The target is a bacterial CarD family transcriptional regulator.

Target sequence: MFSEGDMAVYPAHGVGVIKAVETKTVGGINQSFYILEILDNSMRIMIPTDSSDNVGLRAIVGKDEVGDILDILSDRTVELGTQTWNRRYRDYMEKIKTGSVHEVAIVLRDLFLLSVDKDLSYGERKMLDTAKSLLVKEISLAQNNSEDDVTKTIEAIFS

Starting minibinder: QSYSFTPEKFEKALEELLKEIFENGDPDGYLAYEENEDGYDIFLVNFSEEIYKELLKIIKKYQ

Modelled complex:
Amino acid sequence: MFSEGDMAVYPAHGVGVIKAVETKTVGGINQSFYILEILDNSMRIMIPTDSSDNVGLRAIVGKDEVGDILDILSDRTVELGTQTWNRRYRDYMEKIKTGSVHEVAIVLRDLFLLSVDKDLSYGERKMLDTAKSLLVKEISLAQNNSEDDVTKTIEAIFS
Amino acid sequence: QSYSFTPEKFEKALEELLKEIFENGDPDGYLAYEENEDGYDIFLVNFSEEIYKELLKIIKKYQ
Repeated sequence: MFSEGDMAVYPAHGVGVIKAVETKTVGGINQSFYILEILDNSMRIMIPTDSSDNVGLRAIVGKDEVGDILDILSDRTVELGTQTWNRRYRDYMEKIKTGSVHEVAIVLRDLFLLSVDKDLSYGERKMLDTAKSLLVKEISLAQNNSEDDVTKTIEAIFS
Repeated sequence: QSYSFTPEKFEKALEELLKEIFENGDPDGYLAYEENEDGYDIFLVNFSEEIYKELLKIIKKYQ
């Protein structure tokens, strides 16, 4: 699925580069691993290639998919509901852990909309910042745009 | 939790850790590592308690 030099997204950690695909043979069984280096640090994650889908490793979205993400951020037809913050926090964390760019966009939208009505708590602000950072990095790479320009585009949706 | 190793011990520990992970399988567990001044840090993330204990034996063998 991935080759050396490919970019990929690991859930909750964000975008990385496949530095190598390594194979080991144990008892006649071949097992290969992606070596994924996260762009913002020197950490390398070893991911079995045959379980990469199960852990949610995926390619960066295509340039033509960015519009779908921005549509999610712009959607005002969805009600936020009356759930307690503890339940919403749990639901948002699960969405971020899926690695789905659409789920991360939903988290960012919901928290941004909440921030219009009130000051966000530390936990709410941190989660908003996490979701924003994940989206900004991926969209900037997909469009070959600066993170600053992508941030401005996203923030304009909510102003 | 991270576990620090010199470069030589890191290579040996990594090889044995990957063998154990492959043989016992854990769909959620993964190994990460990061270079430090004196070698490498290994991180064992999301492994089940049973598998983590086996991996820890290997860690201690090379510390």

All structures and binding outcomes described here are computed predictions, not measurements.

The first variant changes the binder's A to S at position 32, where alanine in the second strand rests against target M43 and I45. The mutation is predicted to impair binding. No reliable bound arrangement emerges, perhaps because a hydroxyl is costly to bury between two hydrophobic side chains.

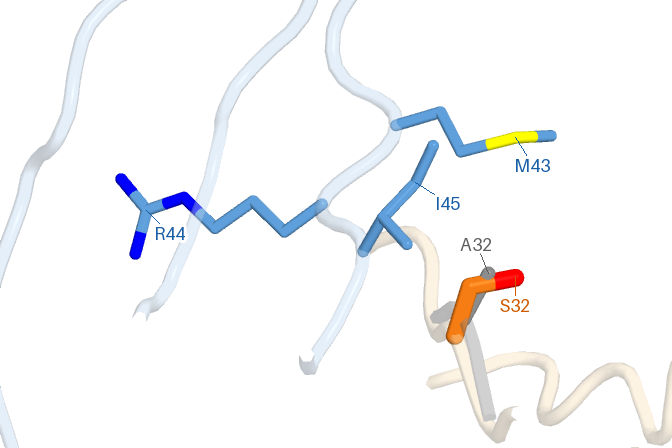
A to S at position 32, overlaid on the parent pose near target M43, R44 and I45, with the old side chain gray, the new one orange and target residues blue. Throughout, dashed lines are the polar contacts of just the one model drawn; the text counts only contacts that most of the models share.

Next, L to H at position 18 is paired with E to L at position 34. Binder L18, in the first helix, touches target K24, F33 and M46, while E34, in the second strand, contacts target M43 and hydrogen-bonds to S42. The predicted effect is neutral, so the parent sequence stays. Both new residues keep the same neighbors, although leucine cannot make the hydrogen bond.

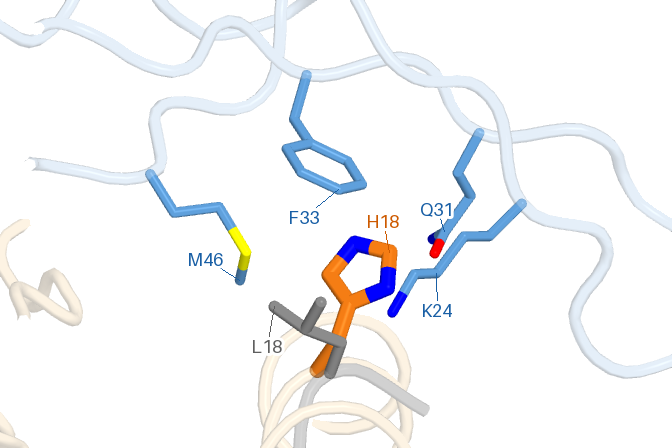
L to H at position 18, beside target K24, Q31, F33 and M46.

Binder Y33 pairs its backbone with target R44 and lies against R44 and M46. Changing Y to E at position 33 is predicted to destabilize the complex. The binder's placement becomes uncertain; glutamate probably cannot cover the methionine and the arginine's hydrocarbon stem as a ring does.

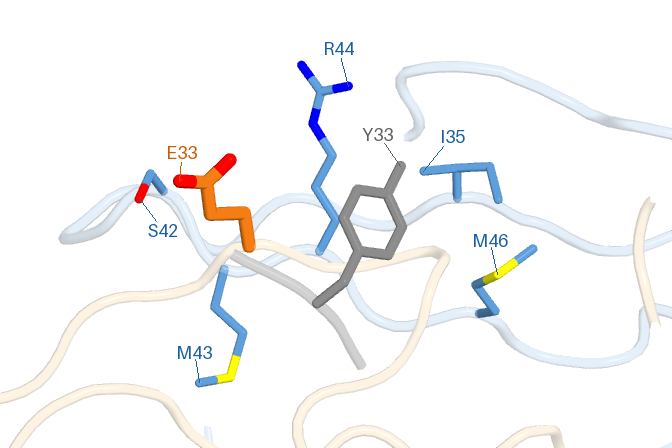
Y to E at position 33, overlaid on the parent pose near target I35, R44 and M46.

Y to W at position 30 replaces a second-strand residue that touches target Y10 and I45 and hydrogen-bonds to H13. The modelled interface deteriorates. No dependable contacts can be assigned, but the larger ring may be too bulky here.

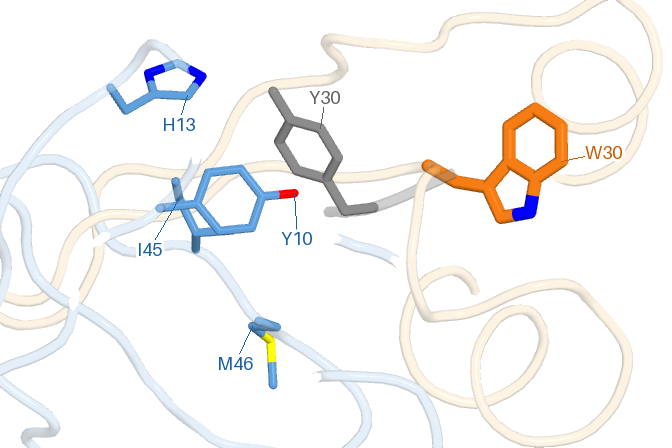
Y to W at position 30, overlaid on the parent pose near target Y10, H13 and I45.

In the binder's first helix, F22 leans on target V26, I29 and Q31. Mutating F to N at position 22 is predicted to improve binding, and this variant becomes the parent sequence. N22 hydrogen-bonds to target Q31, while binder L18 trades contact with target M46 for V26. A polar partner for Q31 may suit this spot better than a large ring.

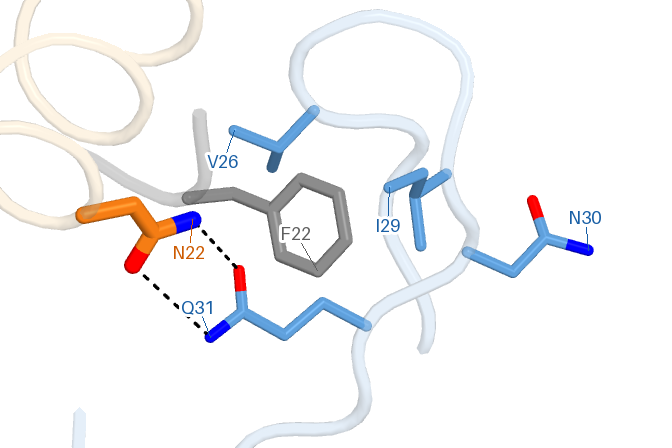
F to N at position 22, with target V26, I29 and Q31.

Y to W at position 33 enlarges the binder ring that lies against target R44 and M46. The predicted effect is strongly negative, with no trustworthy docking. Together with the glutamate result, this suggests that tyrosine's size and shape matter, and that aromatic character alone is insufficient.

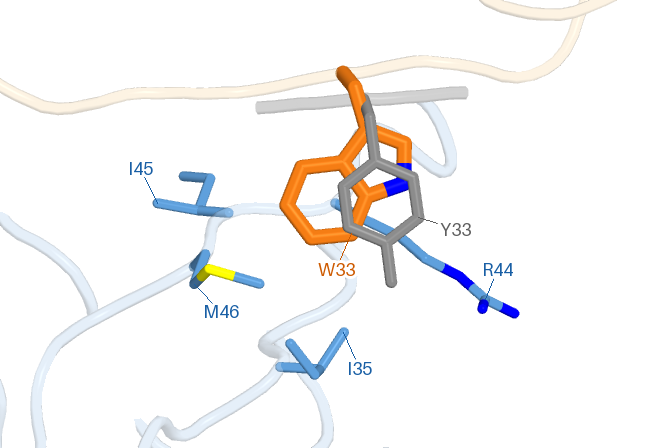
Y to W at position 33, near target I35, R44 and M46.

Another variant combines N to L at position 22, removing the hydrogen-bond partner of target Q31, with A to V at position 32, against target M43 and I45. The pair is predicted to impair binding severely, and the binder finds no definite placement. The lost hydrogen bond, crowding by the branched valine, or both could be responsible.

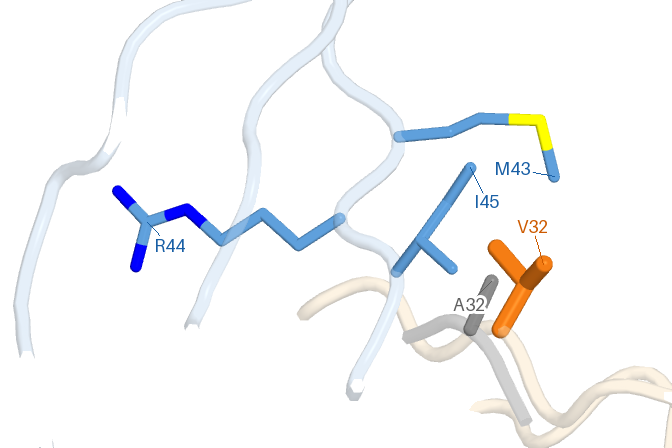
A to V at position 32, beside target M43, R44 and I45.

E to Q at position 34 removes the charge from a residue that touches and hydrogen-bonds to target S42. Predicted binding is essentially unchanged, and the parent sequence is kept. Q34 bonds instead to the backbone of target N41, apparently an even exchange.

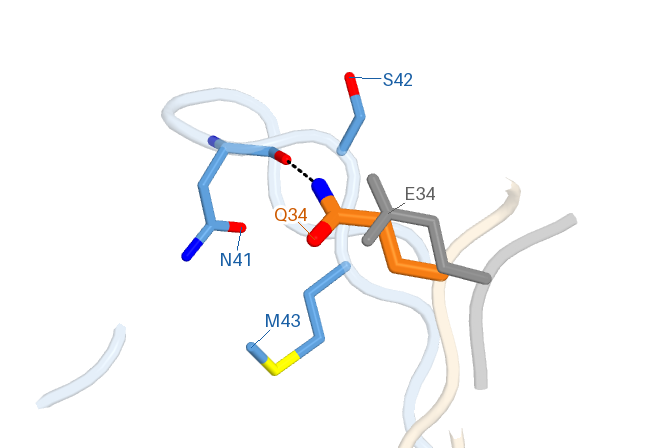
E to Q at position 34, with target N41, S42 and M43.

Binder Y30 now sits against target Y10, H13 and I45, still hydrogen-bonded to H13. With Y to S at position 30, the modelled interface improves greatly, and the mutation is carried forward. S30 touches target Y10 and hydrogen-bonds to it through both backbone and side chain. Elsewhere, binder V45 gains contact with target Y10 and H13, and binder N46 bonds to the backbone of target P11. Removing the ring plausibly lets these surfaces approach, which also fits the tryptophan result.

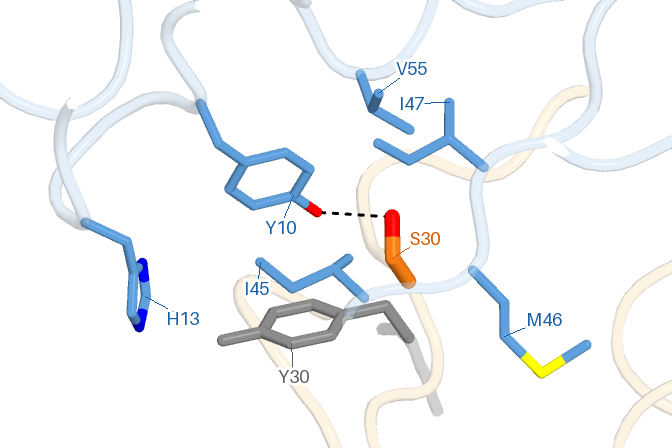
Y to S at position 30, near target Y10, H13 and I45.

D to K at position 28 comes together with L to I at position 31. Binder D28, in a loop, grazes target N54 and V55, and L31 pairs its backbone with target M46. The combination is predicted to stabilize the complex, so both join the parent sequence. I31 keeps the backbone bond, and K28 adds a faint contact with target Y10. Isoleucine's preference for strands or the charge reversal might help, but the contacts single out neither.

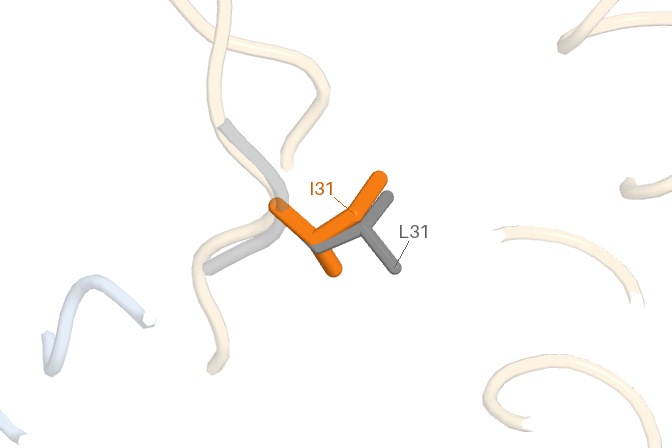
L to I at position 31, with no target residue close enough to draw.

On this new background, E to Q at position 34 is tried again, with E34 touching target M43 and hydrogen-bonding to S42. It is predicted to be harmless but brings no gain, so glutamate stays. Once more, a bond to the backbone of target N41 seems to compensate for the lost contacts.

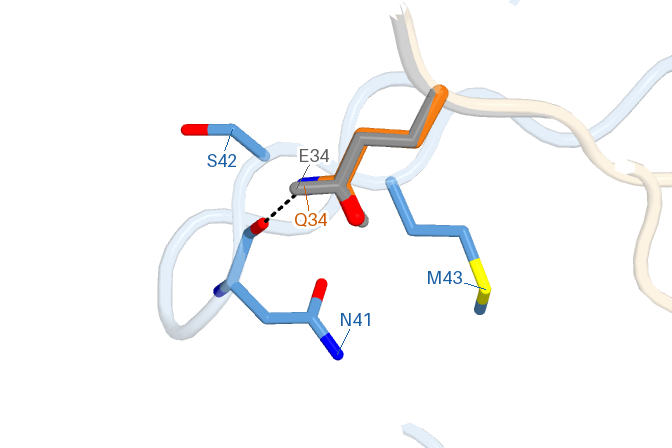
E to Q at position 34, beside target N41, S42 and M43.

L to Y at position 14 alters a first-helix residue that rests on target M46. The mutation is predicted to be harmful. Y14 keeps that contact and also reaches target K24, so the contacts alone do not explain the result. The rigid ring may fit less comfortably than leucine.

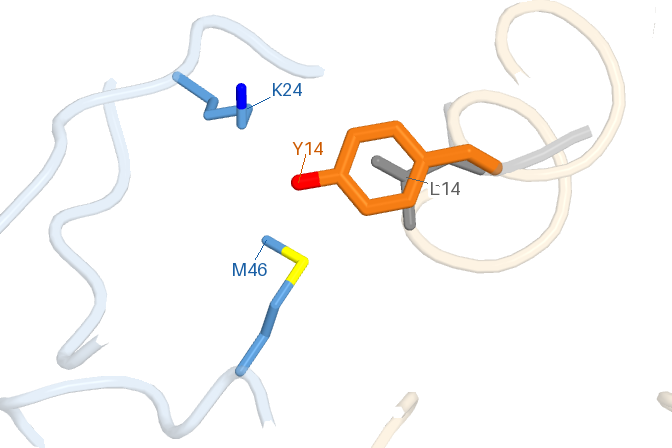
L to Y at position 14, with target K24 and M46.

The next variant carries K to R at position 19 and F to V at position 43. Binder K19 brushes target V26 from the first helix, and F43 meets target M43 from the third strand. The modelled interface holds steady, and neither mutation is kept. R19 lightly touches target V26 and G27, while V43 only skims M43, suggesting that the ring is dispensable in this pairing.

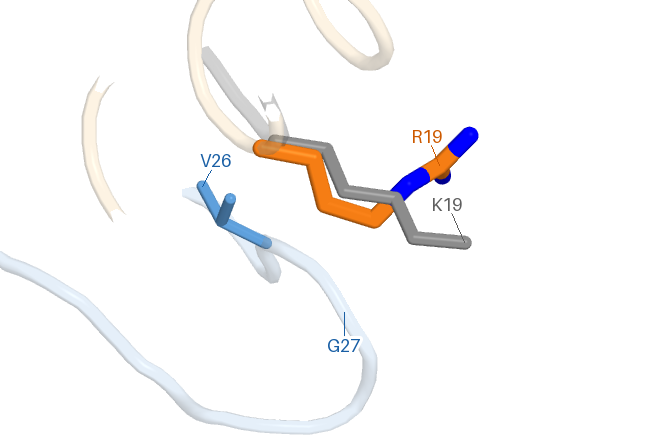
K to R at position 19, near target V26 and G27.

G to A at position 29 changes a loop residue in slight contact with target Y10 and V55, and it is joined by A to L at position 32, facing target M43 and I45. Together they are predicted to destabilize the complex greatly, leaving no credible bound arrangement. Leucine may push the paired strands apart, or the loop may need glycine's flexibility.

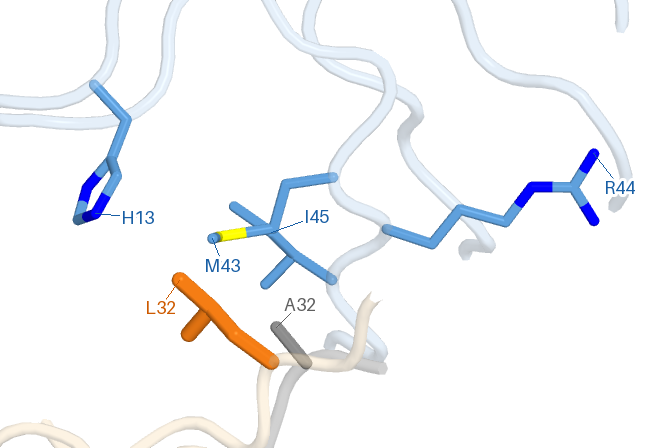
A to L at position 32, among target H13, M43, R44 and I45.

Binder E11, in the first helix, forms a salt bridge with target K24, and loop residue P27 just reaches target V55. E to Q at position 11 with P to I at position 27 leaves predicted binding about the same, so the parent sequence stands. Q11 has no consistent partner, and I27 grazes target N54 and V55. The salt bridge may contribute little, unless isoleucine offsets its loss.

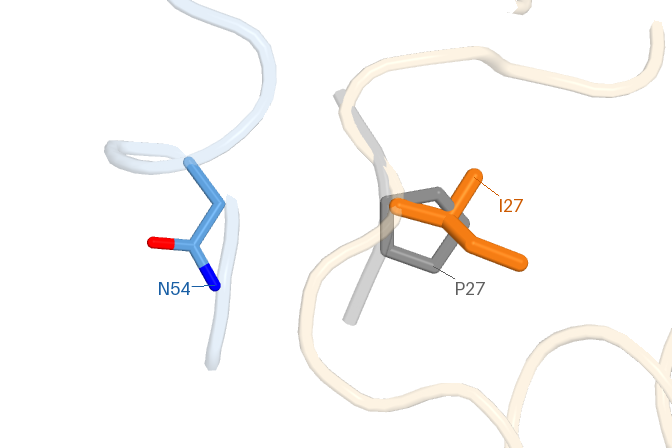
P to I at position 27, beside target N54.

G to V at position 29 is combined with E to L at position 34. The glycine skims target Y10 and V55, and the glutamate contacts target M43 and bonds to S42. The predicted effect is negative. V29 makes no lasting contact, and L34 keeps its neighbors without the hydrogen bond. Binder P27 settles against target N54, while binder N46 loses its bond to target P11. Since L34 was tolerated in an earlier pair, valine distorting the loop is the likelier cause, though it was not tested alone.

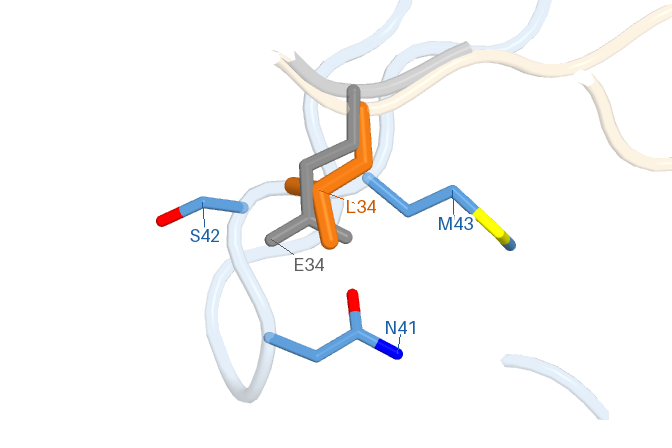
E to L at position 34, with target N41, S42 and M43.

The best design overall carries F to N at position 22, D to K at position 28, Y to S at position 30 and L to I at position 31. It is predicted to bind far better than the starting design, with a confidently modelled interface.

Final sequence: QSYSFTPEKFEKALEELLKEINENGDPKGSIAYEENEDGYDIFLVNFSEEIYKELLKIIKKYQ

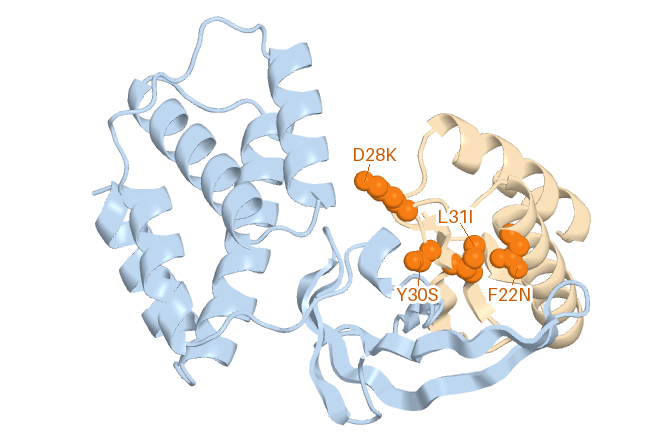
The whole final complex, with the target pale blue, the binder pale orange and side chains that differ from the start as orange spheres.

For this target, the predictions favor a binder strand whose positions 31 and 33 pair with the backbone of target M46 and R44. Along it, they prefer tiny alanine at 32 against target M43 and I45, and tyrosine at 33. Small, polar serine at 30 engages target Y10 and appears to let binder V45 and N46 reach the surface around target P11 and H13. In the helix, they favor asparagine at 22 for target Q31 and leucine at 14 for target M46, with binder L18 covering target K24, V26 and F33. Binder K28 and I31 are supported only as a pair, and position 34 is comparatively tolerant.

The predictions argue against large rings at binder position 30, tyrosine at 14, serine at 32, and glutamate or tryptophan at 33. Enlarging binder G29 or placing a bulky hydrophobic residue at 32 also looks unfavorable, although that evidence comes from paired mutations.